Student: The target is a DUF541 domain-containing protein: MERDTEFAVSREGTTLVTLHEGSDTTARDEATAELTETLERLTDEGTIADWTVDGAEVYEHPAGPFDPYTITVGFAVTVTVTADDADRAVEIGANAIDDALERAEVESISYTTSPAASAS

The starting nanobody, numbered sequentially, is: QVQLQESGGGLVQPGSSLRLSCAASGFTFTDYRMHWVRQAPGKGPEWVSSIKGRGGYANYATSVKGRFSISRDNPSKTLYLQMNSLRPEDSAVYYCARDASKSGFQRNSGLGYRGQGTQVTVSS

The two are predicted to dock like this:
């Protein structure tokens, strides 16, 4: 097939957010907000097409009164790519997602599912 | 070089108010979350409050929520802490502190820089 198709390619995963807060609840909320703001910027720039943020949990409590929380935050990210078939779309889209998150300096990513492509 | 200088402390009676200031220089002030931390004699440091670099989003320790208010004036590179309804247990040296990094996605522990502190004493 010589004609390309547009695909939506998604990845799900978690990242870590380190921050100083006064309670578990506030720390989870702030970590969610920080990732949300980052993904909104990537969407506004056209780098990603869509996203979700969910599942904020305390990964590590402060060891002492001056130490930060570390929070695990879950996410899903979607990009749109053009490719000959779904396998190629997955390859292109997964790389685009990796590059977008690296450029945003989102570190400590653990992907929880294989990349998935859907023809649009 | 990063410089932070606190001022505005003093000796006051319980129930009084004080406003602390922190003059910052040597870095792009708007890029960093700023904090107030305090340390009473014989105790470890205690985080008090923080505010994002572009302002508007502030957080507080439970012991001060509702009584203290953090703010910043980015053009003048100044951080503030308004302390109302002061109690004897608020007595401490108060330090202005900057995050070690610009982003919570980087794994840093502790706060990177602090000033010399300003003494707040609340006593009848």
């Amino acid at each position: 097939m010589e004609r390309d198709t547009e695909f939506a390619v998604s990845r799900e995963g978690t990242t870590l957010v380190t921050l100083h807060e006064g309670s578990d609840t506030t720390a989870r909320d702030e970590a969610t907000a920080e990732l949300t703001e980052t993904l909104e910027r990537l969407t506004d720039e056209g780098t990603i097409a869509d996203w979700t943020v969910d599942g904020a949990e305390v990964y590590e409590h402060p060891a002492g009164p001056f130490d930060p929380y570390t929070i695990t935050v879950g996410f899903a990210v979607t990009v749109t790519v053009t490719a000959d078939d779904a396998d190629r779309a997955v390859e292109i889209g997964a790389n685009a997602i990796d590059d977008a998150l690296e450029r945003a300096e989102v570190e400590s990513i653990s992907y929880t599912t294989s990349p998935a492509a859907s023809a649009s | 070089q990063v410089q932070l200088q606190e001022s505005g402390g003093g000796l006051v009676q319980p129930g009084s108010s004080l406003r602390l200031s922190c003059a910052a220089s040597g870095f792009t002030f708007t890029d960093y979350r700023m904090h107030w931390v305090r340390q009473a004699p014989g105790k470890g440091p205690e985080w008090v409050s923080s505010i994002k670099g572009r302002g508007g989003y502030a957080n507080y320790a439970t012991s001060v929520k509702g009584r203290f208010s953090i703010s910043r004036d980015n053009p003048s590179k100044t951080l503030y802490l308004q302390m109302n309804s002061l109690r004897p247990e608020d007595s401490a040296v108060y330090y202005c502190a900057r995050d070690a990094s610009k982003s919570g996605f980087q794994r840093n522990s502790g706060l990177g820089y602090r000033g010399q502190g300003t003494q707040v004493t609340v006593s009848s």

All structures and mutation effects here are predicted rather than measured.

If we introduce N to H at position 59 and R to I at position 107, should we expect improvement?

Tutor: No, expect a decline. CDR2 swaps an amide for a ring, and CDR3 loses a positive charge. Neither design is placed reliably on the target, so contacts cannot explain why.

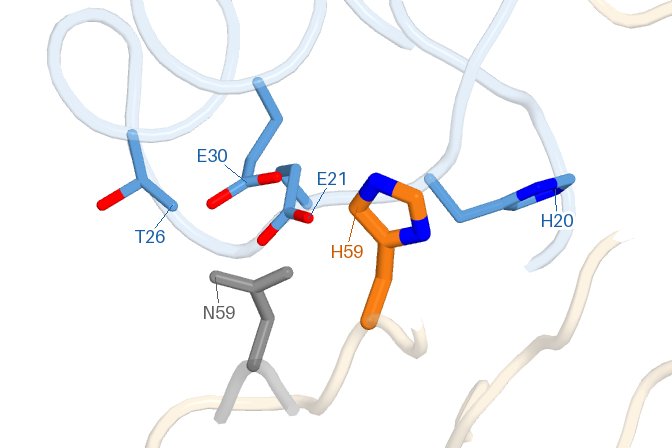
N to H at position 59, old side chain gray and new orange, with target H20, E21 and E30 in blue. These views use one predicted model apiece and draw its polar contacts as dashes; some don't hold up in repeat predictions, and the text doesn't count them.

Student: True or false: S to D at position 50 with R to N at position 107 would cost binding.

Tutor: True, predicted binding drops. These CDR2 and CDR3 mutations make the binder more negative, which may suit this acidic target poorly, though the pose remains uncertain.

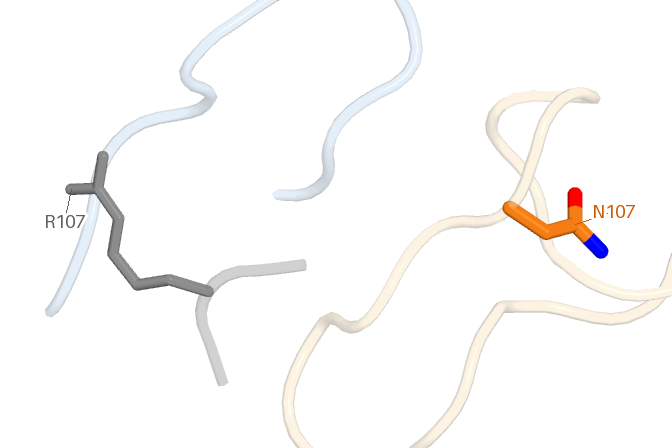
R to N at position 107, with the old binder overlaid on the new pose.

Student: Would N to W at position 59 with S to K at position 103 mature affinity?

Tutor: No, predicted affinity erodes. CDR2 gains bulk and CDR3 a positive charge, but there are no dependable contacts to interpret.

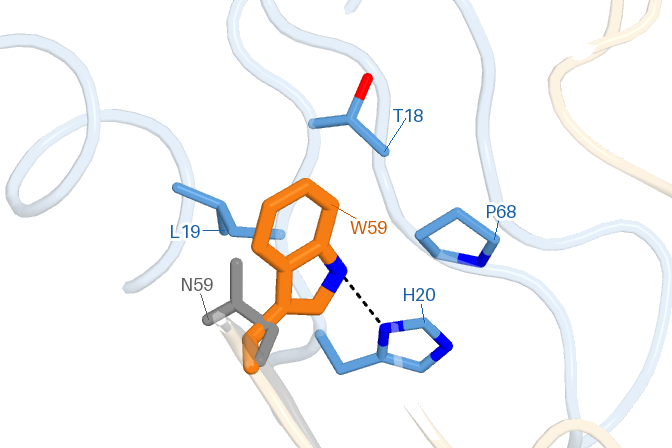
N to W at position 59, with target T18, L19 and H20, the old binder overlaid on the new pose.

Student: Does the mutant with K to S at position 52 and G to H at position 110 retain less affinity?

Tutor: Yes, it is predicted to retain less. CDR2 loses a charge and CDR3 a flexible glycine. With the pose unresolved, the cause is unclear. The start remains the working design.

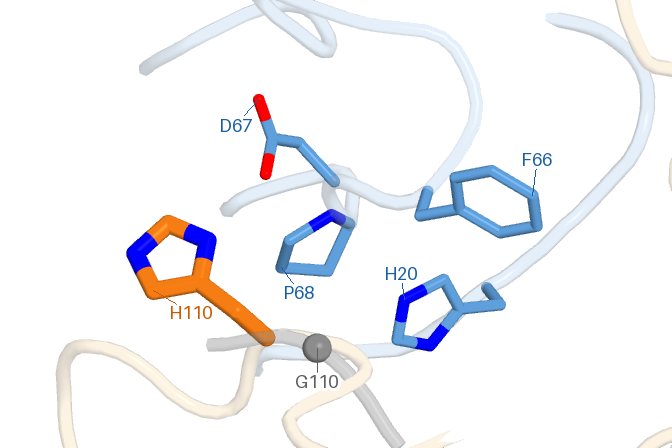
G to H at position 110, with target H20, F66 and P68.

Student: Does Y to K at position 57 with G to P at position 104 outperform the working design?

Tutor: Yes, it is predicted to, and both mutations carry forward. A definite pose appears, with K57 in CDR2 forming a salt bridge to target E30. In CDR3, P104 rests against target E34 and hydrogen-bonds, backbone to backbone, with target T18. Proline may stiffen the loop beside that strand, though either mutation could be responsible.

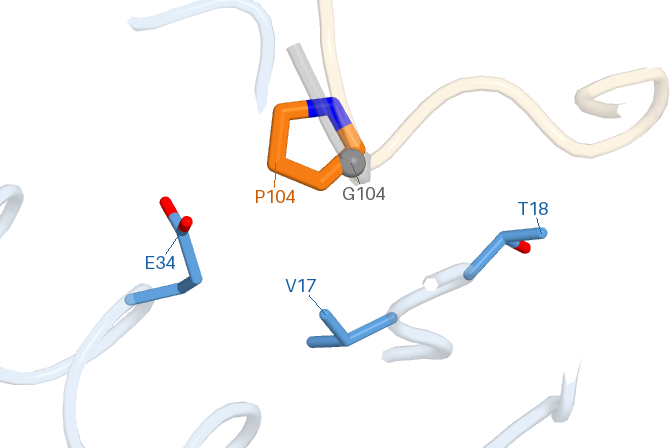
G to P at position 104, with target V17, T18 and E34.

Student: Tell me whether H to L at position 35 with F to V at position 105 affects binding.

Tutor: It seems to: modelled binding weakens, and the pose becomes uncertain. H35 in CDR1 lies against target H20, while F105 in CDR3 nestles among target V17, L35, V106 and their neighbours. Valine may be too small for that hydrophobic patch.

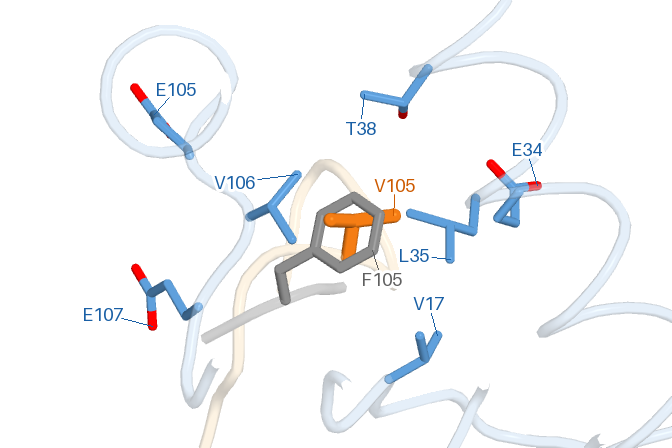
F to V at position 105, with target V17, L35, T38 and V106.

Student: Should we expect improvement from K to R at position 52 and F to K at position 105?

Tutor: No, expect a steep decline, with no reliable pose. The binder's K52 pairs with target E34 and E37, and arginine preserves that charge. The likelier problem is putting a charged lysine where the phenyl ring meets nonpolar side chains.

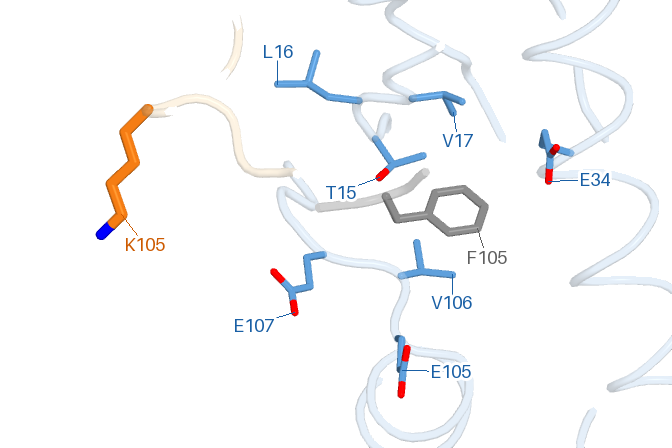
F to K at position 105, overlaid on the earlier pose, with target V17, E34 and V106.

Student: True or false: K to Y at position 57 with P to R at position 104 would cost binding.

Tutor: True, a loss is predicted, and placement becomes doubtful. The mutant gives up both a charge facing target E30 and the rigid proline beside target T18. Either could matter.

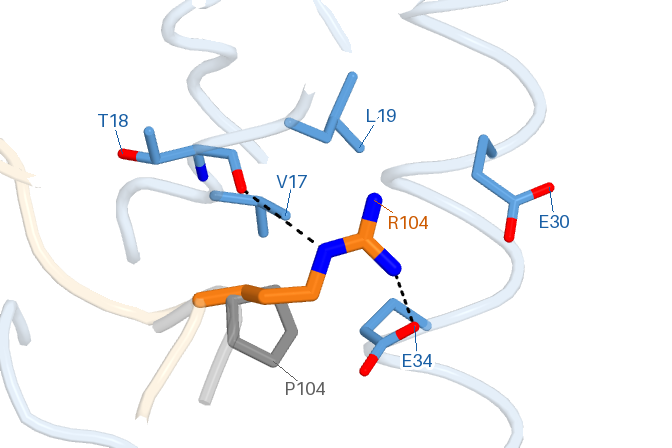
P to R at position 104, with target V17, T18 and E34.

Student: Would K to R at position 57 with N to F at position 59 count as affinity-maturing?

Tutor: No, predicted affinity stays about flat. R57 keeps the salt bridge to target E30 and also reaches E37. F59 still lies against target E21 and E30 but lacks asparagine's hydrogen bonds to them. Gain and loss may cancel, and neither mutation is kept.

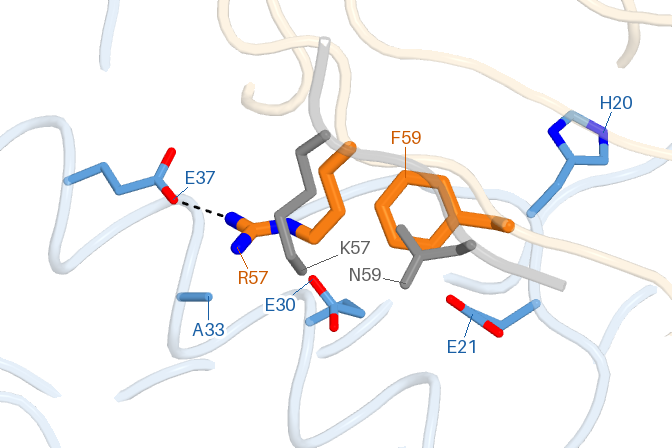
K to R at position 57 and N to F at position 59, with target E21, E30 and E37.

Student: Does S to R at position 103 with S to T at position 109 leave less affinity than the working design has?

Tutor: Yes, less is expected. These CDR3 serines only graze target E105 and P68, respectively. Larger side chains might disturb the loop, but the mutant's pose is too uncertain to tell.

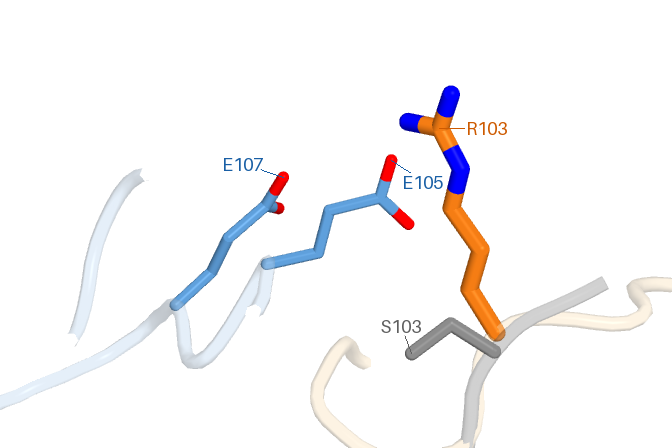
S to R at position 103, with target E105 and E107.

Student: Does Q to G at position 106 with G to E at position 110 outperform the working design?

Tutor: Yes, in the prediction, and both are kept. G106 gives up glutamine's contacts with target E107, retains the hydrogen bond to T18 and adds backbone pairing with L16. Glycine may let CDR3 fit that strand more closely. E110 finds no lasting partner, where glycine brushes target H20 and P68. Elsewhere, binder E46 and W47 replace P45 against target P65, binder H35 leaves target H20, and F105 leaves target E34.

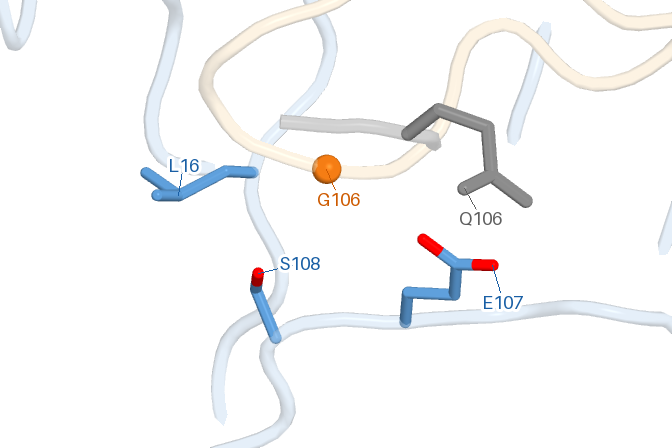
Q to G at position 106, with target L16, E107 and S108.

Student: Tell me whether G to N at position 55 with S to G at position 109 affects binding.

Tutor: It seems to: computed binding improves, making this the working design. N55 in CDR2 just brushes target E37, and G109 touches target T18 more lightly than serine does. That explains little, so the benefit may be indirect: binder F105 now meets target E105, and N108 hydrogen-bonds to target E107.

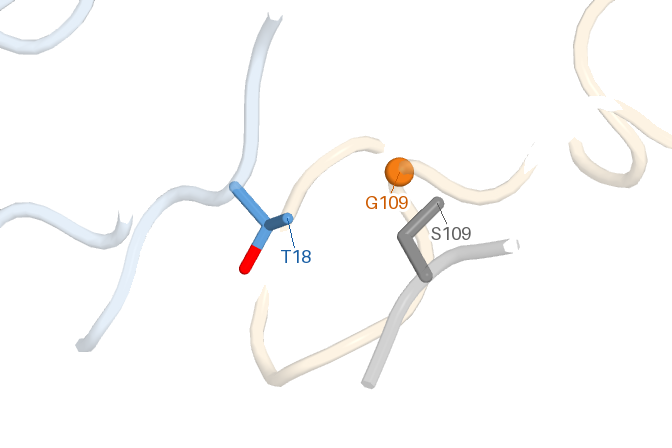
S to G at position 109, with target T18.

Student: If we introduce R to N at position 33 and N to D at position 108, should the binder improve?

Tutor: No, expect a large decline. CDR1 loses R33's salt bridges to target E30 and E34. D108 lacks asparagine's hydrogen bond to target E107, plausibly because like charges repel. Framework contacts with target P65 also disappear.

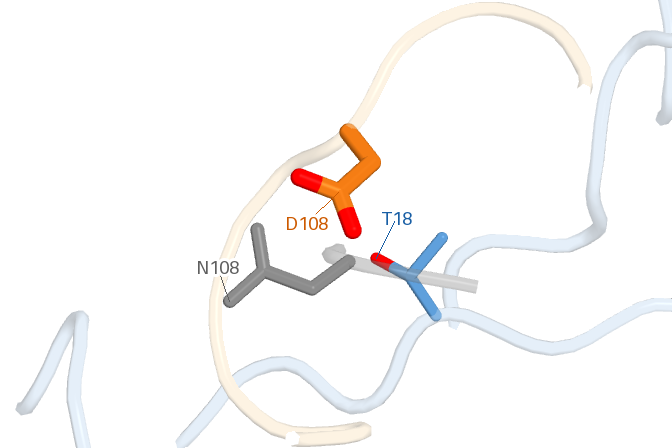
N to D at position 108, with target T18, the old binder overlaid on the new pose.

Student: True or false: P to G at position 104 with R to I at position 107 would cost binding.

Tutor: True, and the predicted loss is large. G104 keeps the backbone bond to target T18 but loses proline's packing against V17 and E34. I107 trades a salt bridge with target E60 for contact with L16. Lost rigidity and lost charge may both contribute.

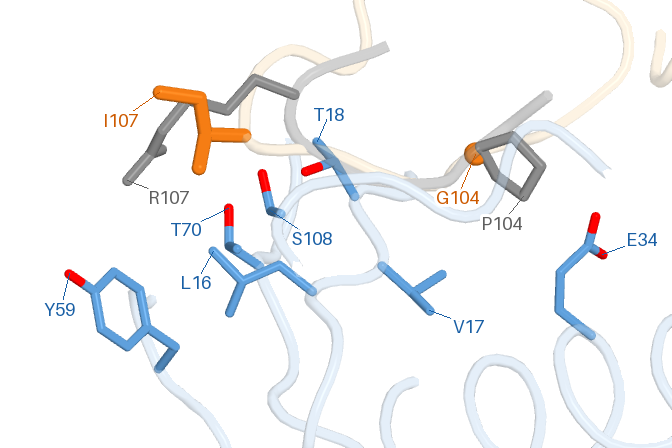
P to G at position 104 and R to I at position 107, with target L16, V17, T18 and E34.

Student: Would K to Y at position 57 with D to T at position 99 mature affinity?

Tutor: Yes, predicted affinity rises, and both are kept. Y57 gives up the salt bridge to target E30, instead lying against E30 and E21 and hydrogen-bonding to E21. Position 99 in CDR3 has no stable target contact either way, though removing its negative charge may help. Since tyrosine fits here, the earlier results pairing positions 57 and 104 may owe more to proline.

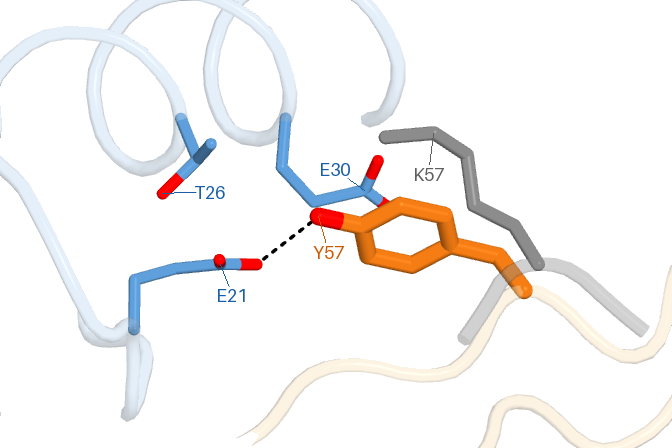
K to Y at position 57, with target E21, T26 and E30.

Student: Which design is best overall?

Tutor: This last mutant, predicted to be far better than the start, with a confidently modelled interface: QVQLQESGGGLVQPGSSLRLSCAASGFTFTDYRMHWVRQAPGKGPEWVSSIKGRNGYANYATSVKGRFSISRDNPSKTLYLQMNSLRPEDSAVYYCARTASKSPFGRNGELGYRGQGTQVTVSS

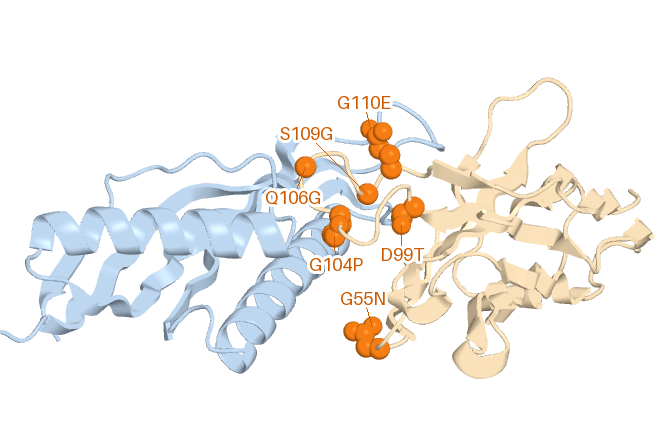
The final complex, target pale blue and binder pale orange, with side chains that differ from the start as orange spheres.

Student: What does this target want from a binder?

Tutor: The predictions favor a CDR3 that pairs with the target strand from L16 to T18, using rigid P104, large aromatic F105 and small G106. They favor positive R33 and K52 facing the target's acidic helix, and R107 facing target E60. Neutral hydrogen-bonders suit other sites: Y57 and N59 at target E21, and N108 at target E107. Binder V37, P45, E46, W47 and L111 cover the target loops around H20 and F66.

The predictions disfavor shrinking or charging position 105, replacing P104, removing those positive charges, or putting an acid at 108. Because the mutations come in pairs, each single-position preference remains an inference.